# Side-chain swaps in a nanobody against a Prevotellaceae antitoxin

The target was a Prevotellaceae ribbon-helix-helix domain protein, the antitoxin component of a toxin-antitoxin system.

Target sequence (possibly a single domain): MFSQEEIDNYRAAVLAAMLAKEDADGRKVMDEKEAKMVLRGFTDDELSDGMPFNTPEEMADMLLSD

Starting nanobody binder, numbered sequentially: QWQLVESGGGLVQAGGSLRLSCTASGFTFSRYVTGWYRQTAGNEREWVAFIDRNDDTDYADSVKGRFTISRDNAKNTVYLQMNSLKPEDTAVYYCATLGYRGNGLHSWGQGTPVTVSS

Predicted structure:
């Protein structure tokens, strides 16, 4: 349903949203290396299934919460 | 509460081996990136090895070829096999899962100290 370019752009937006996340004390939740490791563990199919329903920020929340 | 408990550290001679364990309670490792980090006094914590939810691994250049991260989902445990140890590997080793939110990160616990003597 989504092109590879659309999925790639979504991945980039989700990564940016992950790097912007802060804990209750205002500290960044993770660095770029850590965020990339989390995101690479999700397939294009897993992410694209959520694209119609989740903004990049909402997807970042889902990937970072248990 | 979710907890991680590190164990397996100790004193070992250079060239020796140790296996560290990290056991989770209250959650399961299989859904998360799990990593080992180490810290020497007065320095920032540095990552050492990661294993992701697909069992793909990554290592810091300084340990690649000597350390192996693995996971046993039945025991809810992640391991770090450390071979060919060097004095510069001396540190307190901590495990963590990536992606916690709220009042902070995963509990680092006390860590497990490793001392490698020459």
């Amino acid at each position: 349903m989504f092109s590879q370019e659309e999925i790639d752009n979504y991945r980039a937006a989700v990564l940016a949203a992950m790097l912007a996340k802060e804990d209750a004390d205002g500290r960044k939740v993770m660095d770029e290396k850590e965020a990339k490791m989390v995101l690479r563990g999700f397939t294009d199919d897993e992410l694209s299934d959520g694209m119609p329903f989740n903004t990049p920020e909402e997807m970042a929340d889902m990937l970072l919460s248990d | 509460q979710w907890q991680l408990v590190e164990s397996g550290g100790g004193l070992v001679q250079a060239g020796g081996s140790l296996r560290l364990s990290c056991t989770a309670s209250g959650f399961t490792f299989s859904r998360y990136v799990t990593g080992w980090y180490r810290q020497t006094a007065g320095n920032e914590r540095e990552w050492v090895a990661f294993i992701d939810r697909n069992d793909d691994t990554d290592y810091a250049d300084s340990v690649k070829g000597r350390f192996t991260i693995s996971r046993d989902n039945a025991k809810n445990t992640v391991y770090l096999q450390m071979n060919s140890l060097k004095p510069e590997d001396t540190a307190v080793y901590y495990c963590a899962t990536l992606g916690y939110r709220g009042n902070g990160l995963h509990s680092w616990g006390q860590g497990t100290p490793v001392t490698v003597s020459s």

All structures and binding effects here were predicted rather than measured, and are presumably reasonable guesses.

1. Once D58M/G102V was made, the predicted interaction with the target was undermined, and the starting design stayed. Binder D58, in CDR2, had formed a salt bridge with target K33 and rested against target M37, while G102, in CDR3, had no steady contact. The candidate could not be placed reliably on the target. Losing the negative charge may have mattered, but the swaps were not separated.

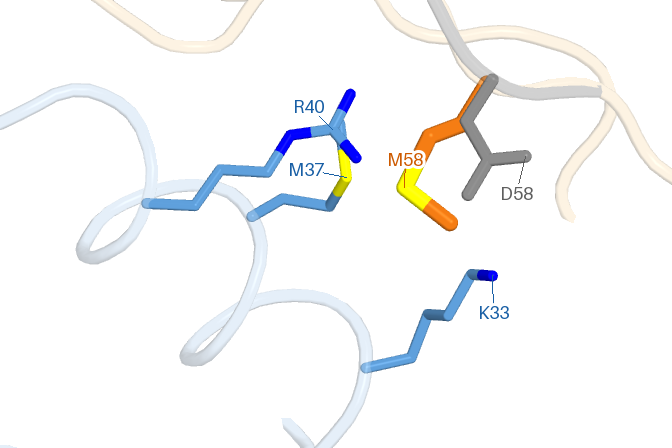
D58M laid onto the earlier design's pose, with the old side chain gray, the new one orange, and target K33, M37 and R40 blue. Here and below, any dashes link polar atoms that lie close in one sampled model; the discussion ignores those that don't recur across predictions.

2. The binder with D58Y was a weaker predicted hit than the best design so far and was dropped. No dependable binding pose emerged. Here the loss traced to position 58 alone, plausibly because a bulky, neutral ring cannot replace aspartate's charge pairing with target K33.

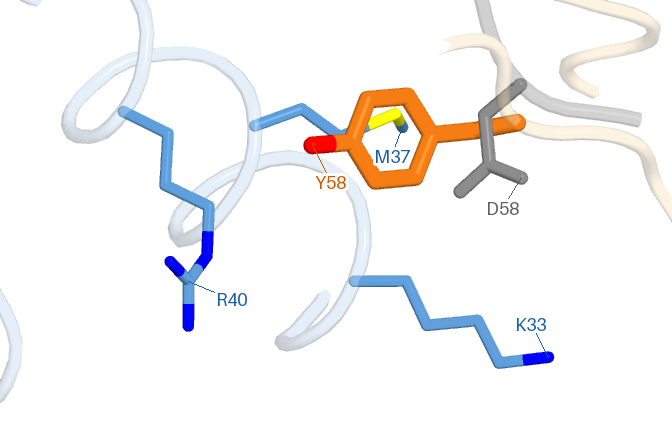
D58Y with target K33, M37 and R40.

3. With R101G, computed binding came out about equal to the best design so far, and the swap was not kept. Neither arginine nor glycine at this CDR3 position held a steady target contact, which suggested that the long, charged side chain contributed little.

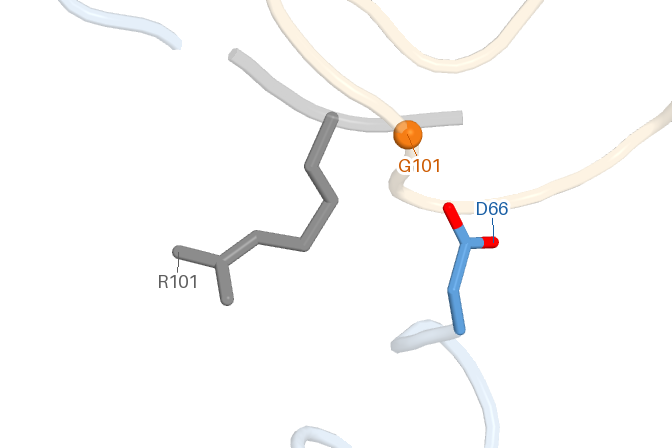
R101G and target D66, with the old binder laid onto the new pose.

4. Once V33F was made, the modelled interaction weakened, so valine stayed. Binder V33, in CDR1, had sat against M37 and V38 on a target helix. With phenylalanine the binder's placement became uncertain. The ring is hydrophobic too, but its shape probably did not suit a spot that valine already fitted.

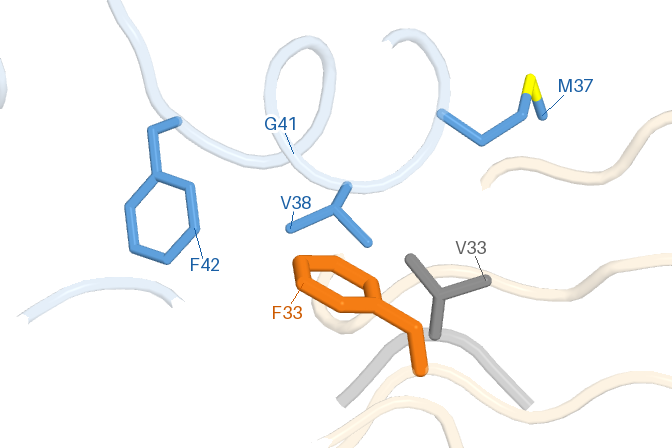
V33F with target M37, V38, G41 and F42.

5. The binder with L98W was predicted to be a weaker hit than the best design so far and was set aside. Binder L98, in CDR3, had lain against target E34 and V38, a helical turn apart. The candidate had no well-defined pose, perhaps because the rigid indole needed more room than leucine.

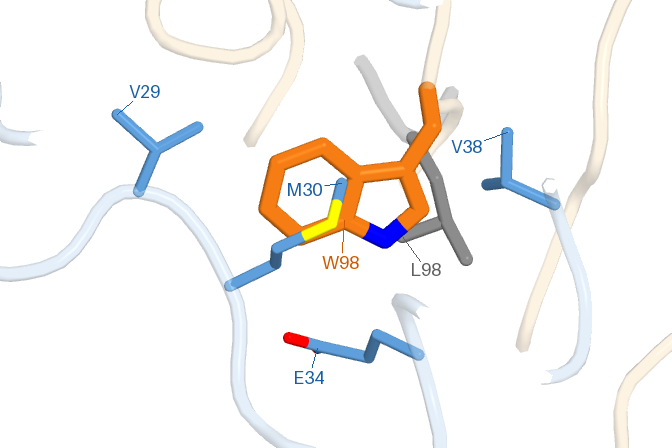
L98W with target V29, M30, E34 and V38.

6. With V33I/G102L, predicted binding came out weaker than for the best design so far, and neither swap was kept. Binder V33 had touched target M37 and V38, and G102 had no regular partner; the new contacts could not be assigned with confidence. Even one extra carbon at position 33 may have spoiled the fit, though G102L could also have been responsible.

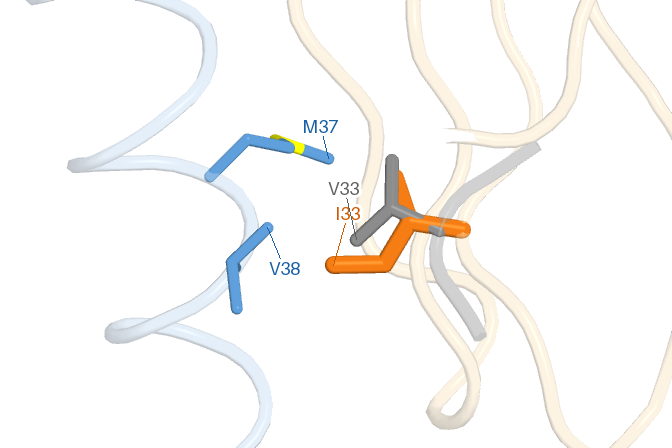
V33I with target M37 and V38.

7. Once Y32R/L98Y was made, the computed interaction was undermined, and the pair was discarded. Binder Y32, in CDR1, had leaned on target D66, and binder L98 on target E34 and V38. No trustworthy pose remained. An aromatic ring at position 98 was the likelier cause, given L98W, but this candidate did not isolate it.

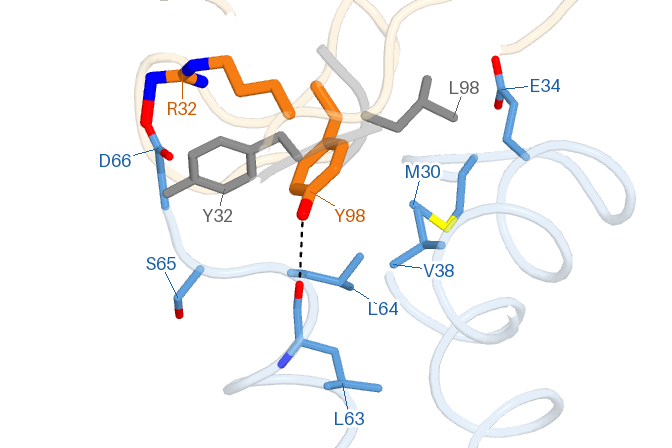
Y32R/L98Y with target M30, E34, V38, L63, L64, S65 and D66.

8. The binder with Y32R/G102T was a predicted hit comparable to the best design so far and was not carried forward. Binder R32 replaced tyrosine's packing against target D66 with a salt bridge, while T102, like glycine, found no lasting contact. A salt bridge at the target's chain end may have been worth no more than the packing it displaced.

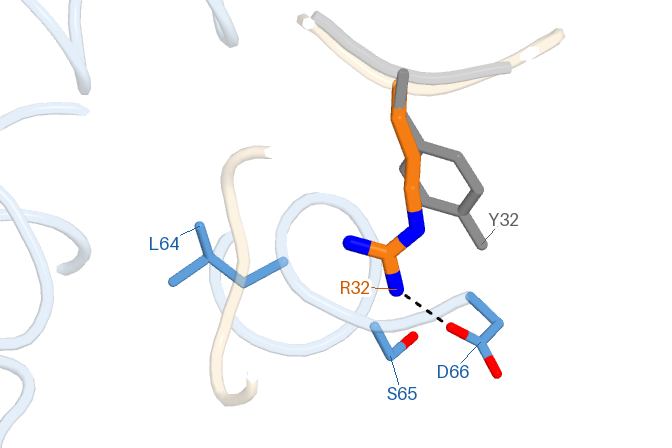
Y32R with target L64, S65 and D66.

9. With G99I, predicted binding came out far stronger, and this candidate became the best design so far. Binder G99, in CDR3, had only grazed target L64 and S65, and isoleucine just brushed those residues and D66. Elsewhere, binder Y32 gained a hydrogen bond to the backbone of target S65, and binder Y100 one to the backbone of target E22. Replacing flexible glycine with a branched residue may have steadied the loop and positioned its neighbors.

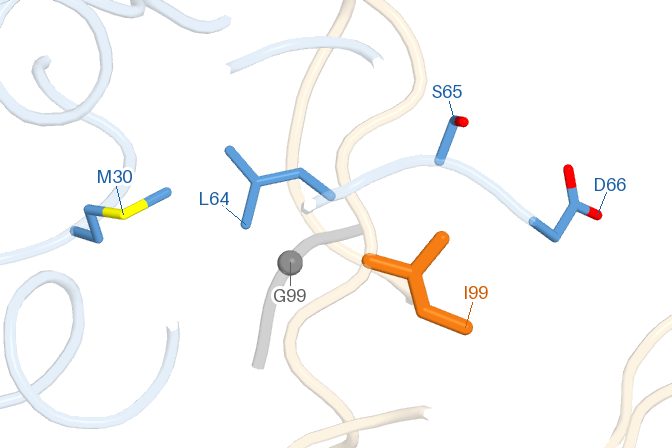
G99I with target M30, L64, S65 and D66.

10. Once V33W was added to the G99I design, the predicted interaction was severely undermined, and the swap was rejected. Valine's contact with target M37 and V38 gave way to an uncertain pose. As with phenylalanine, a large ring seemed a poor match for this helix face.

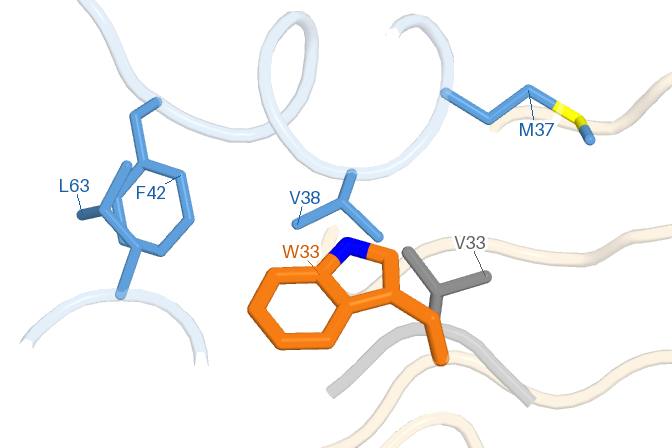
V33W with target M37, V38, F42 and L63.

11. The binder with D58L/G104R was a weaker modelled hit than the best design so far and was dropped. Binder L58 still touched target M37 but lost aspartate's packing and salt bridge with target K33. In CDR3, G104 had skimmed target D23 and V29, whereas arginine held no steady contact. Binder D52 gained contact with target M37, but binder F50 lost target K33, and the backbone of binder D56 lost its hydrogen bond to target R40. This fitted a preference for aspartate at position 58, although G104R may have contributed.

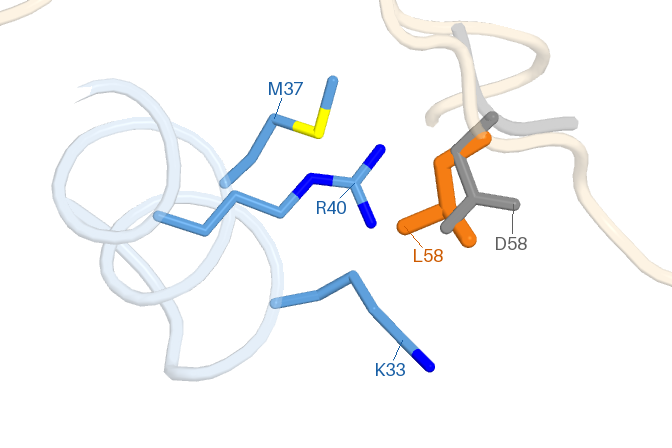
D58L with target K33, M37 and R40.

12. With F50R, computed binding came out far weaker than for the best design so far, so phenylalanine stayed. Binder F50, in CDR2, had covered target K33, E34 and M37, and the candidate could not be positioned with confidence. Arginine probably sacrificed a flat, nonpolar surface while bringing positive charge near target K33.

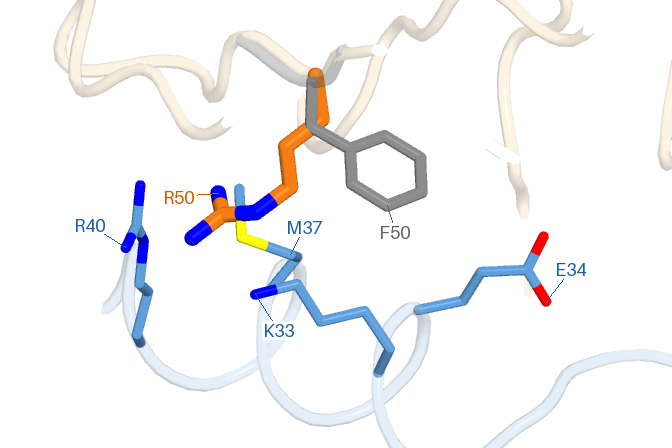
F50R laid onto the earlier design's pose, with target K33, E34, M37 and R40.

13. Once R53Y/D56I was made in CDR2, the modelled interaction was greatly weakened, and both swaps were discarded. Binder R53 had lain against target G41 and F42, hydrogen-bonded to the G41 backbone and formed a salt bridge with target E46. The backbone of binder D56 had bonded to target R40. No reliable pose was found, and removing either charge could have been costly.

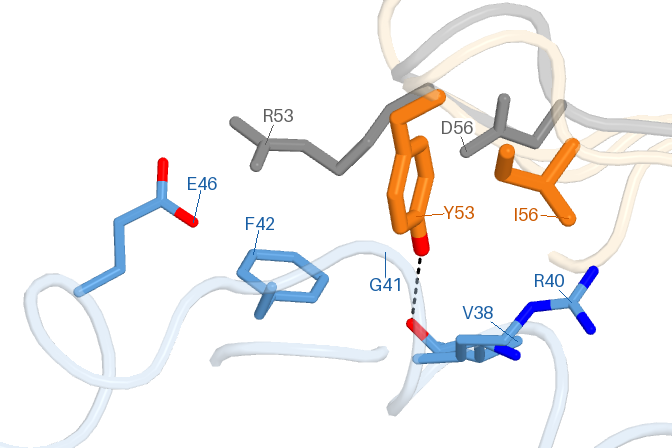
R53Y/D56I with target V38, R40, G41, F42 and E46.

14. The binder with V33P was a weaker predicted hit than the best design so far and was not kept. Proline preserved valine's contacts with target M37 and V38. However, binder T57 lost its backbone hydrogen bond to target R40, and binder D58 its salt bridge with target K33. Proline's constrained ring may have shifted how neighboring CDR2 met the helix.

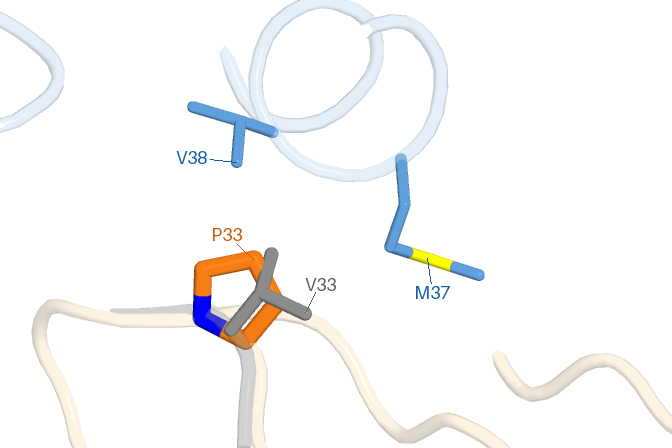
V33P with target M37 and V38.

15. With F29I/D52N, predicted binding came out stronger, and both swaps joined G99I in the best design so far. Binder position 29, in CDR1, had no steady contact before or after. In CDR2, D52 had formed a salt bridge with target R40, whereas asparagine touched target M37 and hydrogen-bonded to its backbone. Binder D56 traded its backbone bond to R40 for packing and a salt bridge, and binder N54 settled against target G41. Binder Y32 lost its bond to target S65, and binder D58 its bridge to target K33. Asparagine's ability to donate a hydrogen bond may explain the net gain, but an indirect effect of F29I was not excluded.

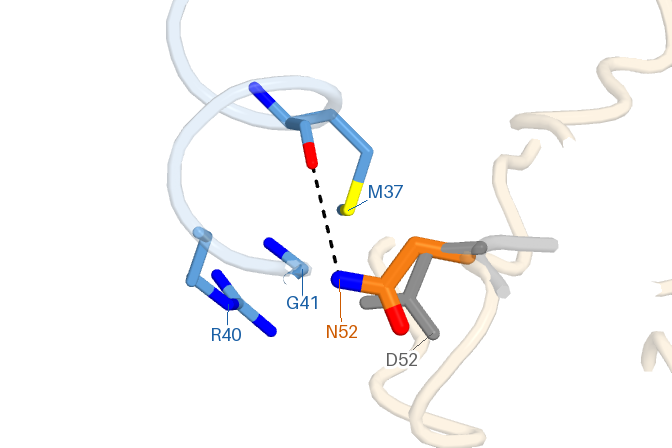
D52N with target M37, R40 and G41.

16. Once N54R was made, the computed interaction was strengthened, and the candidate became the best design so far. Binder N54, in CDR2, had touched target G41 and hydrogen-bonded to its backbone. Arginine gave up that bond but lay along both G41 and T43 of the target, and binder Y32 gained a hydrogen bond to target D66. Since R54 formed no salt bridge, its reach may have mattered more than its charge.

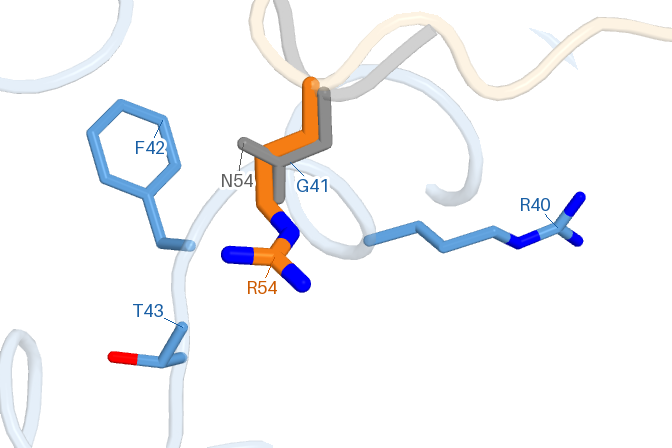
N54R with target R40, G41, F42 and T43.

17. The binder with R53W was a far weaker predicted hit than the best design so far and was rejected. Tryptophan kept arginine's contacts with target G41 and F42, including the backbone hydrogen bond, and added target V38. The salt bridge with target E46 disappeared, as did a backbone-to-backbone hydrogen bond between binder Y100 and target L64. Extra nonpolar contact apparently could not repay those losses.

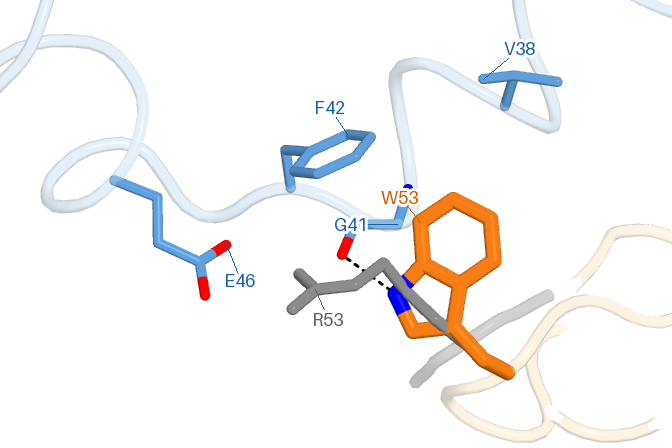
R53W with target V38, G41, F42 and E46.

The best design overall was candidate 16, carrying F29I/D52N/N54R/G99I. It was predicted to bind far better than the starting design, with moderate confidence in the modelled interface.

Final sequence: QWQLVESGGGLVQAGGSLRLSCTASGFTISRYVTGWYRQTAGNEREWVAFINRRDDTDYADSVKGRFTISRDNAKNTVYLQMNSLKPEDTAVYYCATLIYRGNGLHSWGQGTPVTVSS

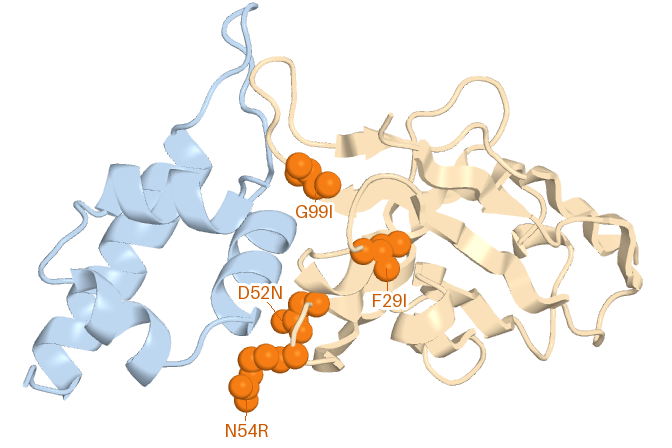
The final complex, with the target pale blue, the binder pale orange and the side chains of F29I/D52N/N54R/G99I as orange spheres.

Along the target helix bearing K33, E34, M37 and V38, the predictions favored the binder's existing nonpolar surface: compact V33, aliphatic L98 and aromatic F50, flanked by framework Y37 and W47. Around target R40 to E46, they favored arginine at binder position 53 to pair with E46, and a long side chain at 54 to reach T43. Binder N52 suited the target M37 backbone, with binder D56 beside target R40, though asparagine was tested only alongside F29I. Near target L64 to D66, isoleucine was strongly preferred over glycine at binder position 99, apparently helping binder Y32 and Y100 bond to the target backbone.

The predictions disfavored aromatic rings at binder positions 33 and 98, proline at 33, arginine at 50 and aromatic replacements for R53. Every candidate with a larger, neutral residue in place of binder D58 also fared worse, although the final design lacked its salt bridge. No candidate with a swap at binder position 101, 102 or 104 brought a predicted gain.